# Editing a minibinder against ribosome-binding factor A

The target was ribosome-binding factor A from a Patescibacteria group bacterium, a protein that helps the small ribosomal subunit mature. Its site spanned helices, strands and connecting loops, and the binder was a 75-residue minibinder with two helices.

Target sequence: MPYRLAKTNELIKQELGKIIFREEEFGQGILLTILDVKSSVNLRDAAITISVLPSLKGEEVLKQLTARIGFLQHQLNKTLNMHPVPRIRFVLNNTKETSQNLDILLNKLKSEDVHD

Starting binder: SGDEAAALKALLARLEAKFRRVARELKEQVMKIIEEHEKRHGHKNKKLVEEVLEELERTLNFHEKHFQEFLRKNQ

Predicted structure:
């Protein structure tokens, strides 16, 4: 099963990435990157881990993707040659590697709370 | 087909241009925040400014790495 699951995850990542870049706008200076796709073993569901640049816009982007998830699912279904296509859901990646530290540091610059 | 390959190449070029524009816009936003800080506080907090610039570079490099992998896998 690992081969079929890994191939499905990679295919979803590639095709969904193209769909989102083509069909969605998040505003100036906002970019989404798909970091990982994890499908369930039975291929009914797929969790799509995203990173948003800048990270302070992450919840806004997540809200938009979730509100449009039916449209995005339909586009994915049209592109993939498989049955069934996993039902997608989006999850924000909140690790420090995704610029969350940058937001903390920028807030320090904006406040009067400075280092000694 | 040749037409499909050309369309994919054009799409990936547009995505790369968008990535470069977003990265530039983020750098500009961070520099404006630094400028506003220095107008209020002078250059008293050089270490904090250095930390911001280092973290900006790490953030951009992280996203650049994933974006280049995406481009490579779609060729």
């Amino acid at each position: 099963m690992p081969y079929r699951l890994a191939k499905t995850n990679e295919l979803i990542k590639q095709e969904l990435g193209k769909i989102i870049f083509r069909e969605e706008e998040f505003g100036q200076g906002i970019l989404l990157t798909i970091l990982d796709v994890k499908s369930s073993v039975n291929l009914r569901d797929a969790a799509i881990t995203i990173s948003v640049l800048p990270s302070l816009k992450g919840e806004e982007v997540l809200k938009q993707l979730t509100a449009r998830i039916g449209f995005l699912q339909h586009q994915l279904n049209k592109t993939l040659n498989m049955h069934p296509v996993p039902r997608i859901r989006f999850v924000l990646n909140n690790t420090k590697e995704t610029s969350q530290n940058l937001d903390i540091l920028l807030n320090k610059l904006k406040s009067e709370d400075v280092h000694d | 087909s040749g037409d499909e390959a050309a369309a994919l190449k054009a799409l990936l070029a547009r995505l790369e241009a968008k990535f470069r524009r977003v990265a530039r816009e983020l750098k500009e936003q961070v520099m404006k925040i630094i400028e506003e800080h220095e107008k209020r506080h002078g250059h008293k907090n050089k270490k904090l400014v250095e930390e911001v610039l280092e973290e900006l570079e790490r953030t951009l490099n992280f996203h650049e790495k994933h974006f280049q992998e995406f481009l490579r896998k779609n060729q």

All structures and outcomes were computed rather than measured, with each edit's effect inferred from a model's assessment of the interface. Each design was built on, and compared with, the best design so far.

## Design 1: L8M/L15F/L48E

In the binder, Leu8 grazed target Lys18, Leu15 rested on target Phe21, and Leu48 lay against target Lys108 and Leu109. The edits were predicted to boost binding and were carried forward. Met8 leaned on target Lys18, Phe15 covered target Lys18, Phe21 and Arg22, and Glu48 kept little contact. The broader ring may have helped, but no edit was isolated.

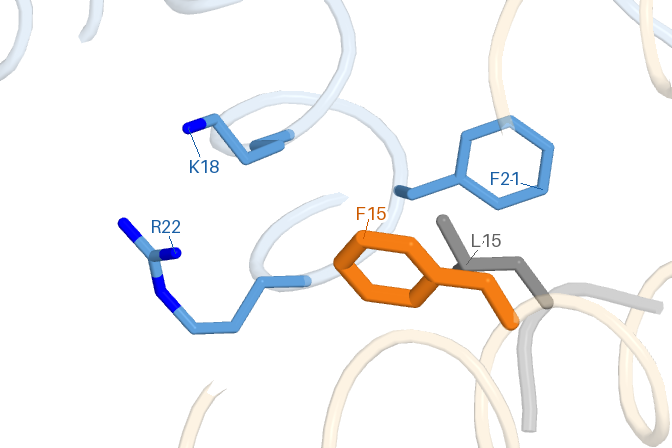
L15F beside target Lys18, Phe21 and Arg22, with the old side chain gray, the new one orange and target residues blue. Here and below, any dashes link polar atoms that lie close in one sampled model; the description keeps to bonds found in a majority of the models.

## Design 2: L60F

Leu60, in the binder's second helix, touched target Leu53. Predicted binding was about the same, and the edit was not kept. Phenylalanine met target Leu31 instead, apparently exchanging one hydrophobic contact for another.

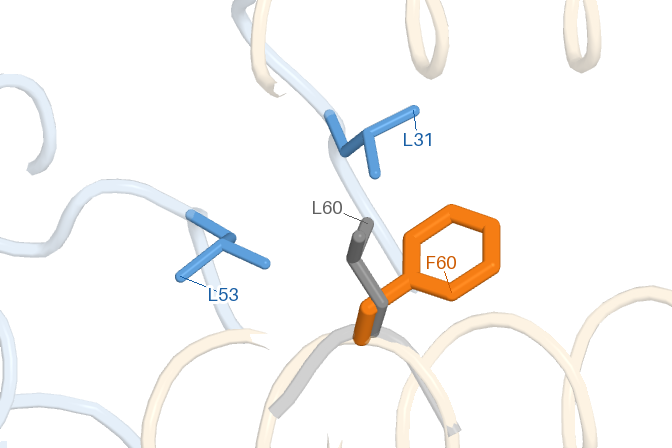
L60F with target Leu31 and Leu53.

## Design 3: M8K/R21Q/R40W

Along the first helix, Met8 touched target Lys18 and Arg21 paired with target Glu25. Arg40 bonded to the backbone of target Leu109 and paired with target Asp113. This design was a poorer predicted binder. None of the replacements held a lasting contact, and removing the arginines' salt bridges may have contributed.

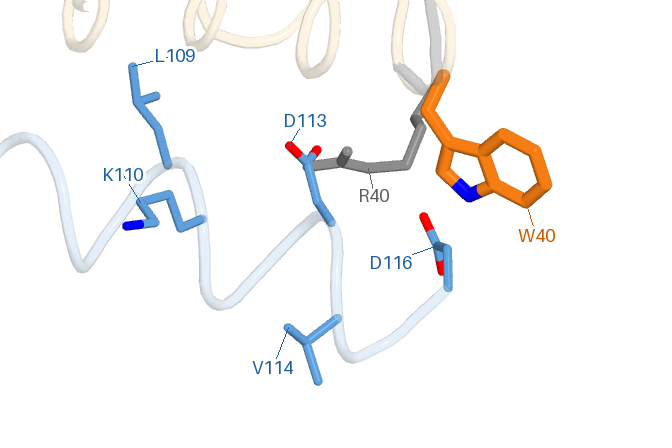
R40W near target Leu109, Lys110 and Asp113.

## Design 4: A23V

Binder Ala23 only brushed target Leu31. Valine was predicted to be tolerated, without a gain, and was left behind. It remained just as peripheral, so its extra bulk probably found little to bury.

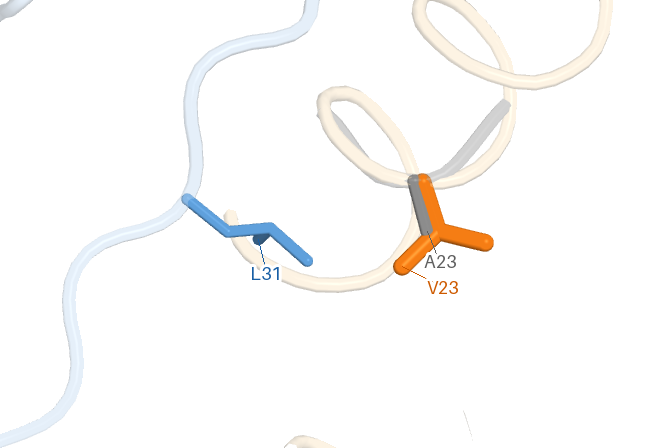
A23V beside target Leu31.

## Design 5: K18M/E25L/V52T

Binder Lys18 hydrogen-bonded to the backbone at target Phe21 and Glu24 and formed a salt bridge with target Glu25. Binder Glu25 bonded to the backbone of target Gly29, while Val52 nestled against target Leu105, Leu106 and Leu109. The combination was predicted to diminish binding. Met18 and Leu25 could not supply those polar bonds, and Thr52 lost target Leu105. Any of these losses could have mattered.

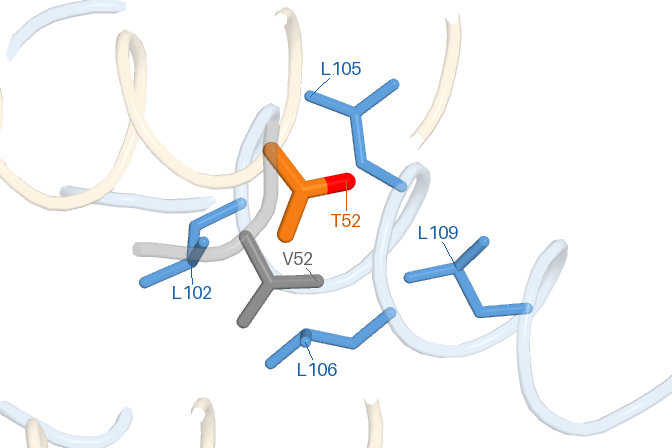
V52T among target Leu102, Leu105, Leu106 and Leu109.

## Design 6: I34W

Ile34, in the binder's first helix, made only glancing contact with target Leu109. The result was a large predicted loss. Tryptophan found no stable partner on the target. The contacts did not explain so large a drop, though the bulky ring might have disturbed the binder's own packing.

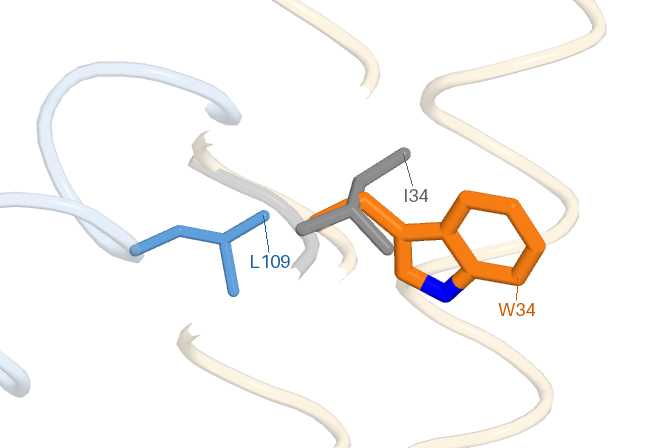
I34W near target Leu109.

## Design 7: F67L/F70E/N74Q

Near the binder's C-terminus, Phe67 touched target Phe21, Phe70 lay over target Gly17, Lys18 and Phe21, and Asn74 hydrogen-bonded to target Gln14 and Lys18. The design was predicted to bind far worse. Leu67 kept its partner, but Gln74 lost the hydrogen bonds and Glu70 sat near the like charge of target Glu10. Repulsion and lost ring packing were both plausible causes.

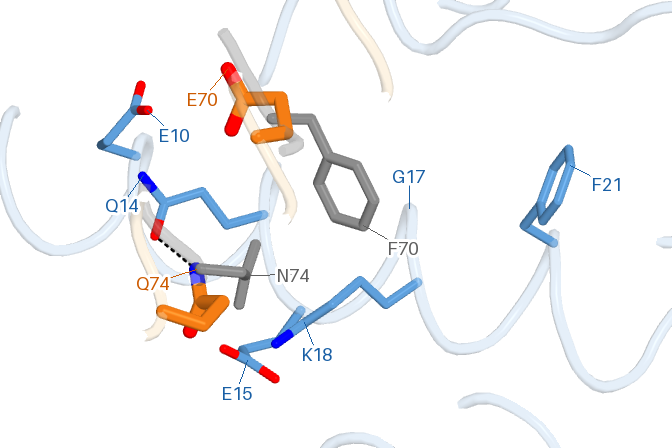
F70E/N74Q with target Glu10, Gln14, Gly17, Lys18 and Phe21.

## Design 8: F15M/L26V/V52I

Binder Phe15 covered target Lys18, Phe21 and Arg22, Leu26 reached target Gly29, Leu53 and Pro54, and Val52 met the leucines of the target's C-terminal helix. Though conservative, the edits were predicted to be damaging. Ile52 kept the same partners, whereas Met15 lost target Arg22 and Val26 lost target Pro54. Shape and reach probably mattered as well as hydrophobicity.

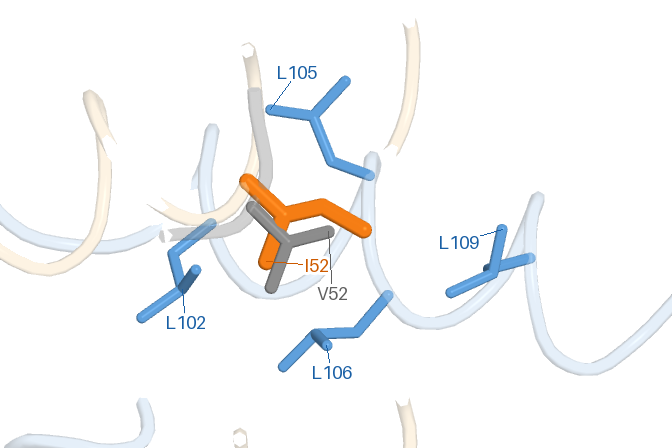
V52I against target Leu105, Leu106 and Leu109.

## Design 9: K18S/R21Q/L26E

Binder Lys18 and Arg21 both paired with target Glu25, and Leu26 sat against target Gly29, Leu53 and Pro54. A large predicted loss followed. Ser18 and Gln21 fell out of contact, and Glu26 retained only target Leu53. Stripping positive charge from beside an acidic loop while placing a carboxylate against a leucine probably suited neither surface.

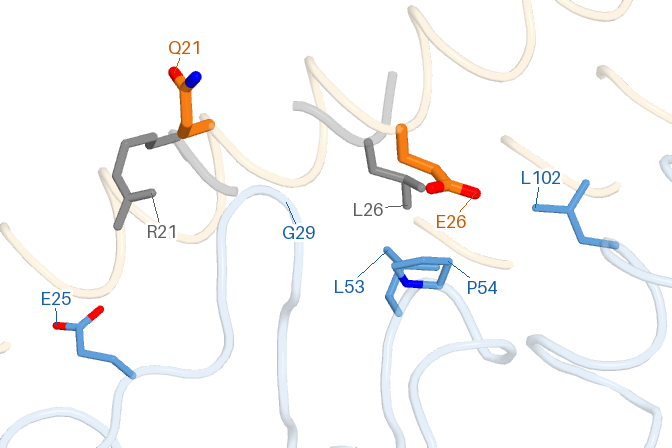
L26E/R21Q with target Glu25, Gly29, Leu53 and Pro54.

## Design 10: L11M/K18R/F70V

In the binder, Leu11 skimmed target Arg22, Lys18 bonded to the loop following target Phe21, and Phe70 covered target Gly17, Lys18 and Phe21. These edits were predicted to diminish binding sharply. Met11 gained contact with target Phe21, but Val70 touched only target Gln14. Arg18 lay against target Phe21 without lysine's bonds, hinting that positive charge alone was insufficient there.

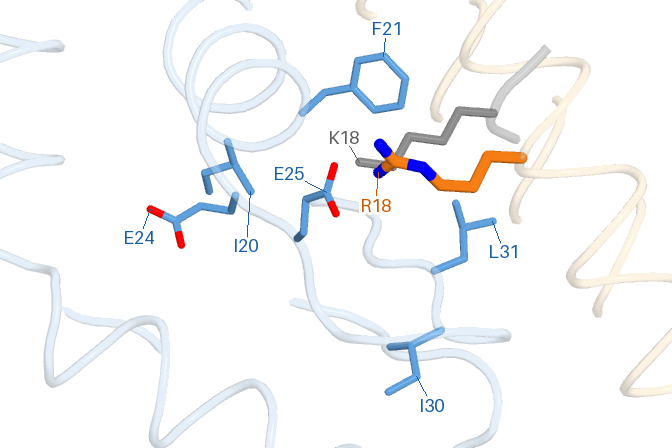
K18R near target Phe21, Glu24 and Glu25.

## Design 11: H63E

Binder His63 sat on the target's strands, touching Leu31, Ser51, Val52 and Leu53 and hydrogen-bonding to Thr33 and Ser51. Glutamate made a much poorer predicted binder. It preserved the hydrogen bonds but lost the packing against target Ser51, Val52 and Leu53. This partly hydrophobic spot seemed to need the ring's bulk and may have disfavored a negative charge.

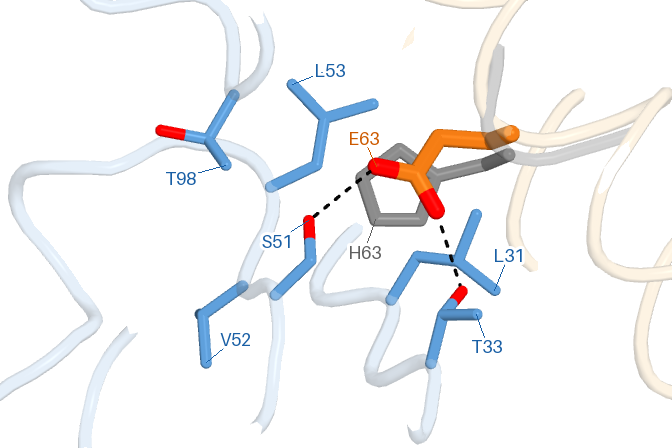
H63E with target Leu31, Thr33, Ser51, Val52 and Leu53.

## Design 12: F70H

Binder Phe70 lay across Gly17, Lys18 and Phe21 on the target's first helix. On its own, the edit was predicted to be severely damaging. Histidine touched target Lys13 instead, and binder Phe15 and Lys18 also lost contacts. Glycine leaves a flat patch on a helix, which a nonpolar ring probably covered better than a smaller, polar one.

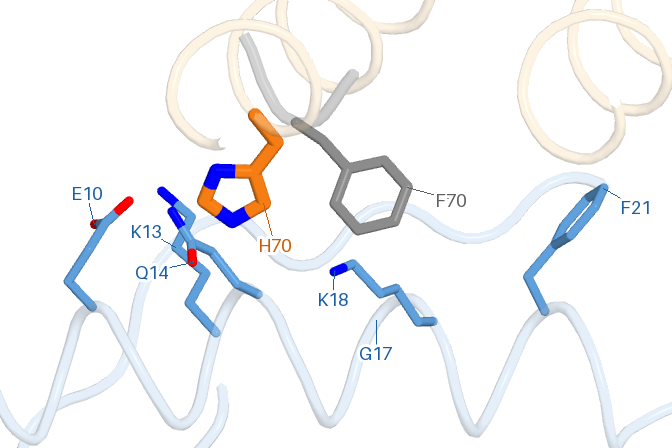
F70H with target Lys13, Gly17, Lys18 and Phe21.

## Design 13: M8R/K18Y/H41F

Binder Met8 touched target Lys18, binder Lys18 bonded to target Phe21, Glu24 and Glu25, and His41 lay at the fringe by target Glu112 and Asp113. The design was predicted to bind much worse. Phe41 drew closer to those acidic residues, but Arg8 disengaged and Tyr18 merely rested on target Phe21. The added packing apparently could not offset the lost bonds.

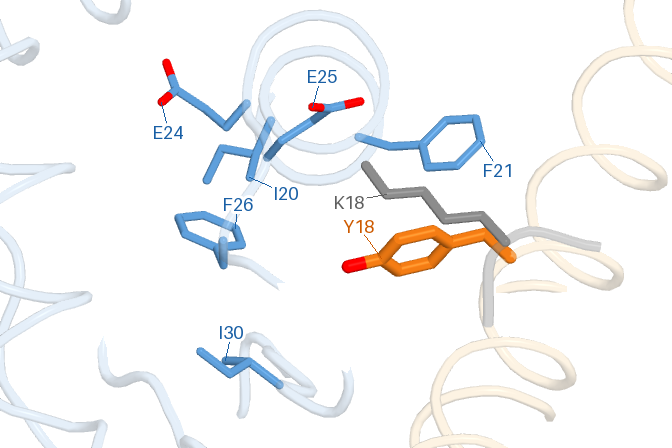
K18Y beside target Phe21, Glu24 and Glu25.

## Design 14: F19W/I33V/N74F

Binder Phe19 contacted target Leu31, Ile33 contacted target Leu106 and Lys110, and Asn74 bonded to target Gln14 and Lys18. Together the edits brought a steep predicted loss. Trp19 and Val33 kept their partners, while Phe74 touched target Lys18 without hydrogen bonding. Losing the amide's bonds was the most visible explanation, although a poorer fit elsewhere remained possible.

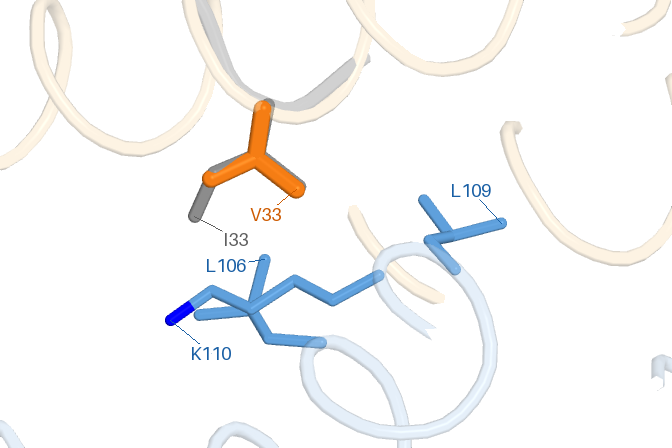
I33V with target Leu106, Leu109 and Lys110.

## Design 15: F15L/V49P/V52P

Binder Phe15 spanned target Lys18, Phe21 and Arg22. In the second helix, Val49 grazed target Leu109 and Val52 met target Leu105, Leu106 and Leu109. This was a poorer predicted binder. Leu15 kept only target Phe21, Pro52 kept only target Leu109, and Pro49 lost contact. Proline lacks the backbone NH that helices rely on, so distortion may have compounded the reduced packing.

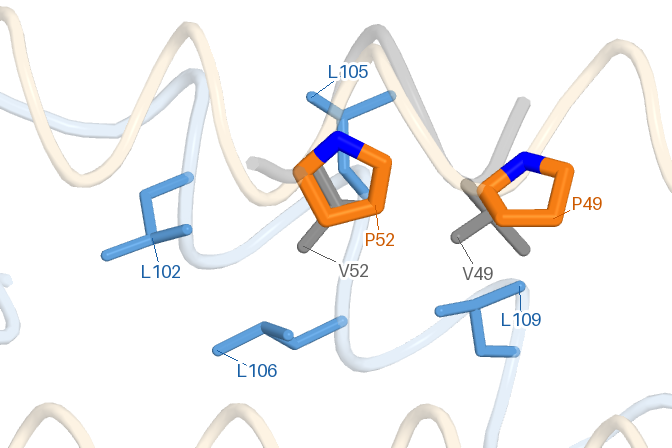
V52P/V49P near target Leu105, Leu106 and Leu109.

## Design 16: V22K

Val22, in the binder's first helix, rested against target Gly29, Ile30 and Leu31. Lysine was predicted to be advantageous, and this became the best design so far. Lys22 still touched target Leu31, while forming a salt bridge with target Glu25 and a hydrogen bond to the backbone of target Gly27. Binder Arg21 gave up its own bridge to that glutamate. A hydrocarbon stem with a charged tip probably suited this boundary between hydrophobic strand and acidic loop.

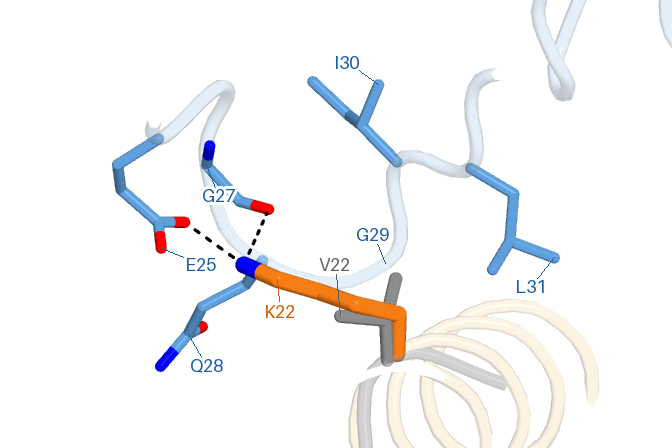
V22K with target Glu25, Gly27 and Leu31.

## Design 17: E51F/T59L/L60F

On the second helix, Glu51 touched target Leu105, Thr59 touched target Leu53 and Ser99, and Leu60 touched target Leu53. Predicted binding was essentially unchanged, so the edits were dropped. Phe51 stayed on target Leu105, Leu59 traded target Ser99 for Leu102, and Phe60 added target Leu31. Neighboring binder residues lost leucine contacts, perhaps cancelling any benefit.

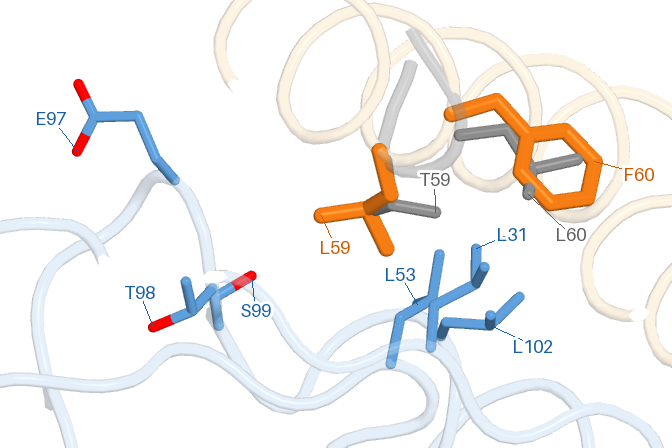
T59L/L60F with target Leu31, Leu53, Ser99 and Leu102.

## Design 18: E55D

Binder Glu55 lay along target Asn101, Leu102 and Leu105. Shortening it was predicted to be neutral, and glutamate was retained. Aspartate lost target Leu105 but hydrogen-bonded to the backbone of target Leu102, seemingly an even trade.

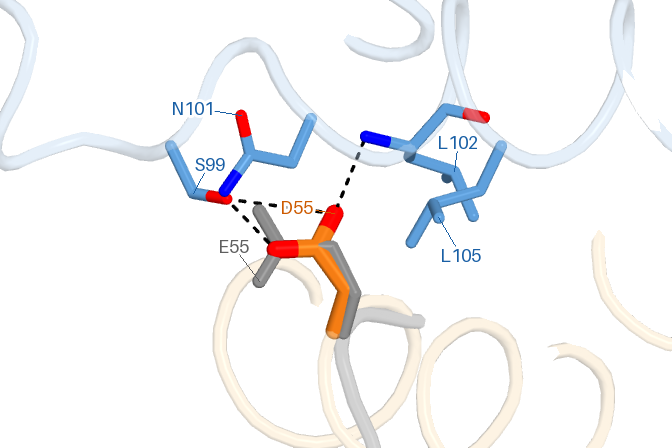
E55D beside target Asn101, Leu102 and Leu105.

## Design 19: L26V/L56A/F70Y

Binder Leu26 reached target Gly29, Leu53 and Pro54, Leu56 touched target Leu102, and Phe70 covered target Gly17, Lys18 and Phe21. The edits were predicted to diminish binding greatly. Val26 lost target Pro54, while Ala56 still met target Leu102. Tyr70 bonded to the backbone at target Gln14 and Lys18 but left target Phe21. Its hydroxyl may have displaced the ring, although the smaller side chains could also have contributed.

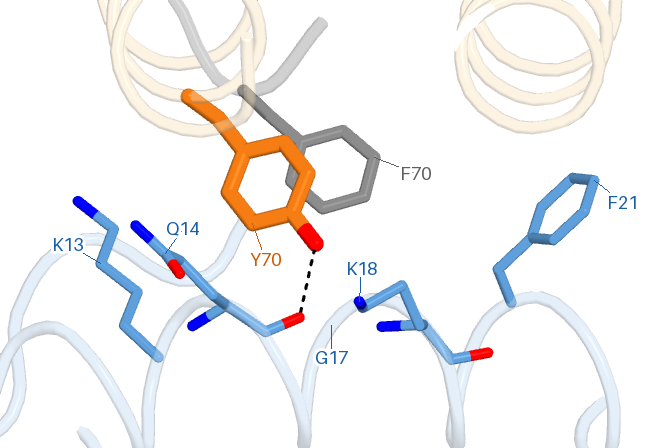
F70Y with target Gln14, Gly17, Lys18 and Phe21.

## The resulting binder

Design 16, carrying L8M/L15F/V22K/L48E, was the best overall. It was predicted to bind far better than the starting binder, with a confidently modelled interface.

Final binder: SGDEAAAMKALLARFEAKFRRKARELKEQVMKIIEEHEKRHGHKNKKEVEEVLEELERTLNFHEKHFQEFLRKNQ

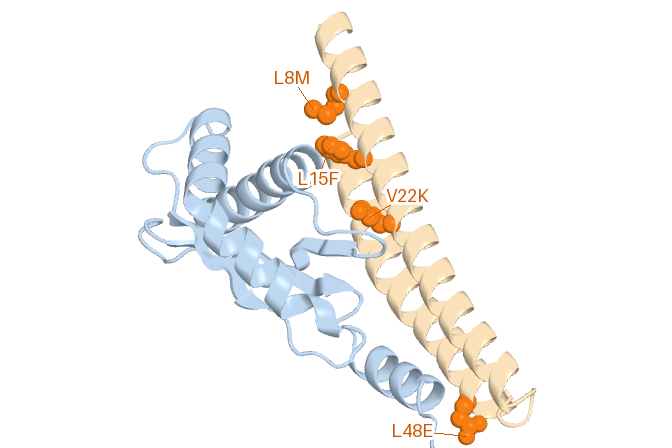
The final complex, with the target pale blue, the binder pale orange and the side chains that differ from the start as orange spheres.

## What this target wants from a binder

The predictions favored phenylalanines at binder positions 15 and 70, covering the target helix around Gly17, Lys18 and Phe21. Beside the target's acidic loop, they favored lysines at binder positions 18 and 22, able to bond to backbone carbonyls and approach target Glu25. Against the strands, they favored binder His63, which combined ring packing with hydrogen bonds.

Single edits supported the choices at positions 22, 63 and 70. Evidence for the rest came from combined edits, as it did for keeping binder Leu26 near target Pro54, Val52 against the target's C-terminal leucines, and Asn74 bonded to target Gln14 and Lys18.

The predictions argued against replacing binder Phe70 or Lys18 even with close relatives, and against glutamate at position 63 or tryptophan at position 34. Extra hydrophobic bulk at binder positions 23 and 60 was tolerated but brought no predicted gain.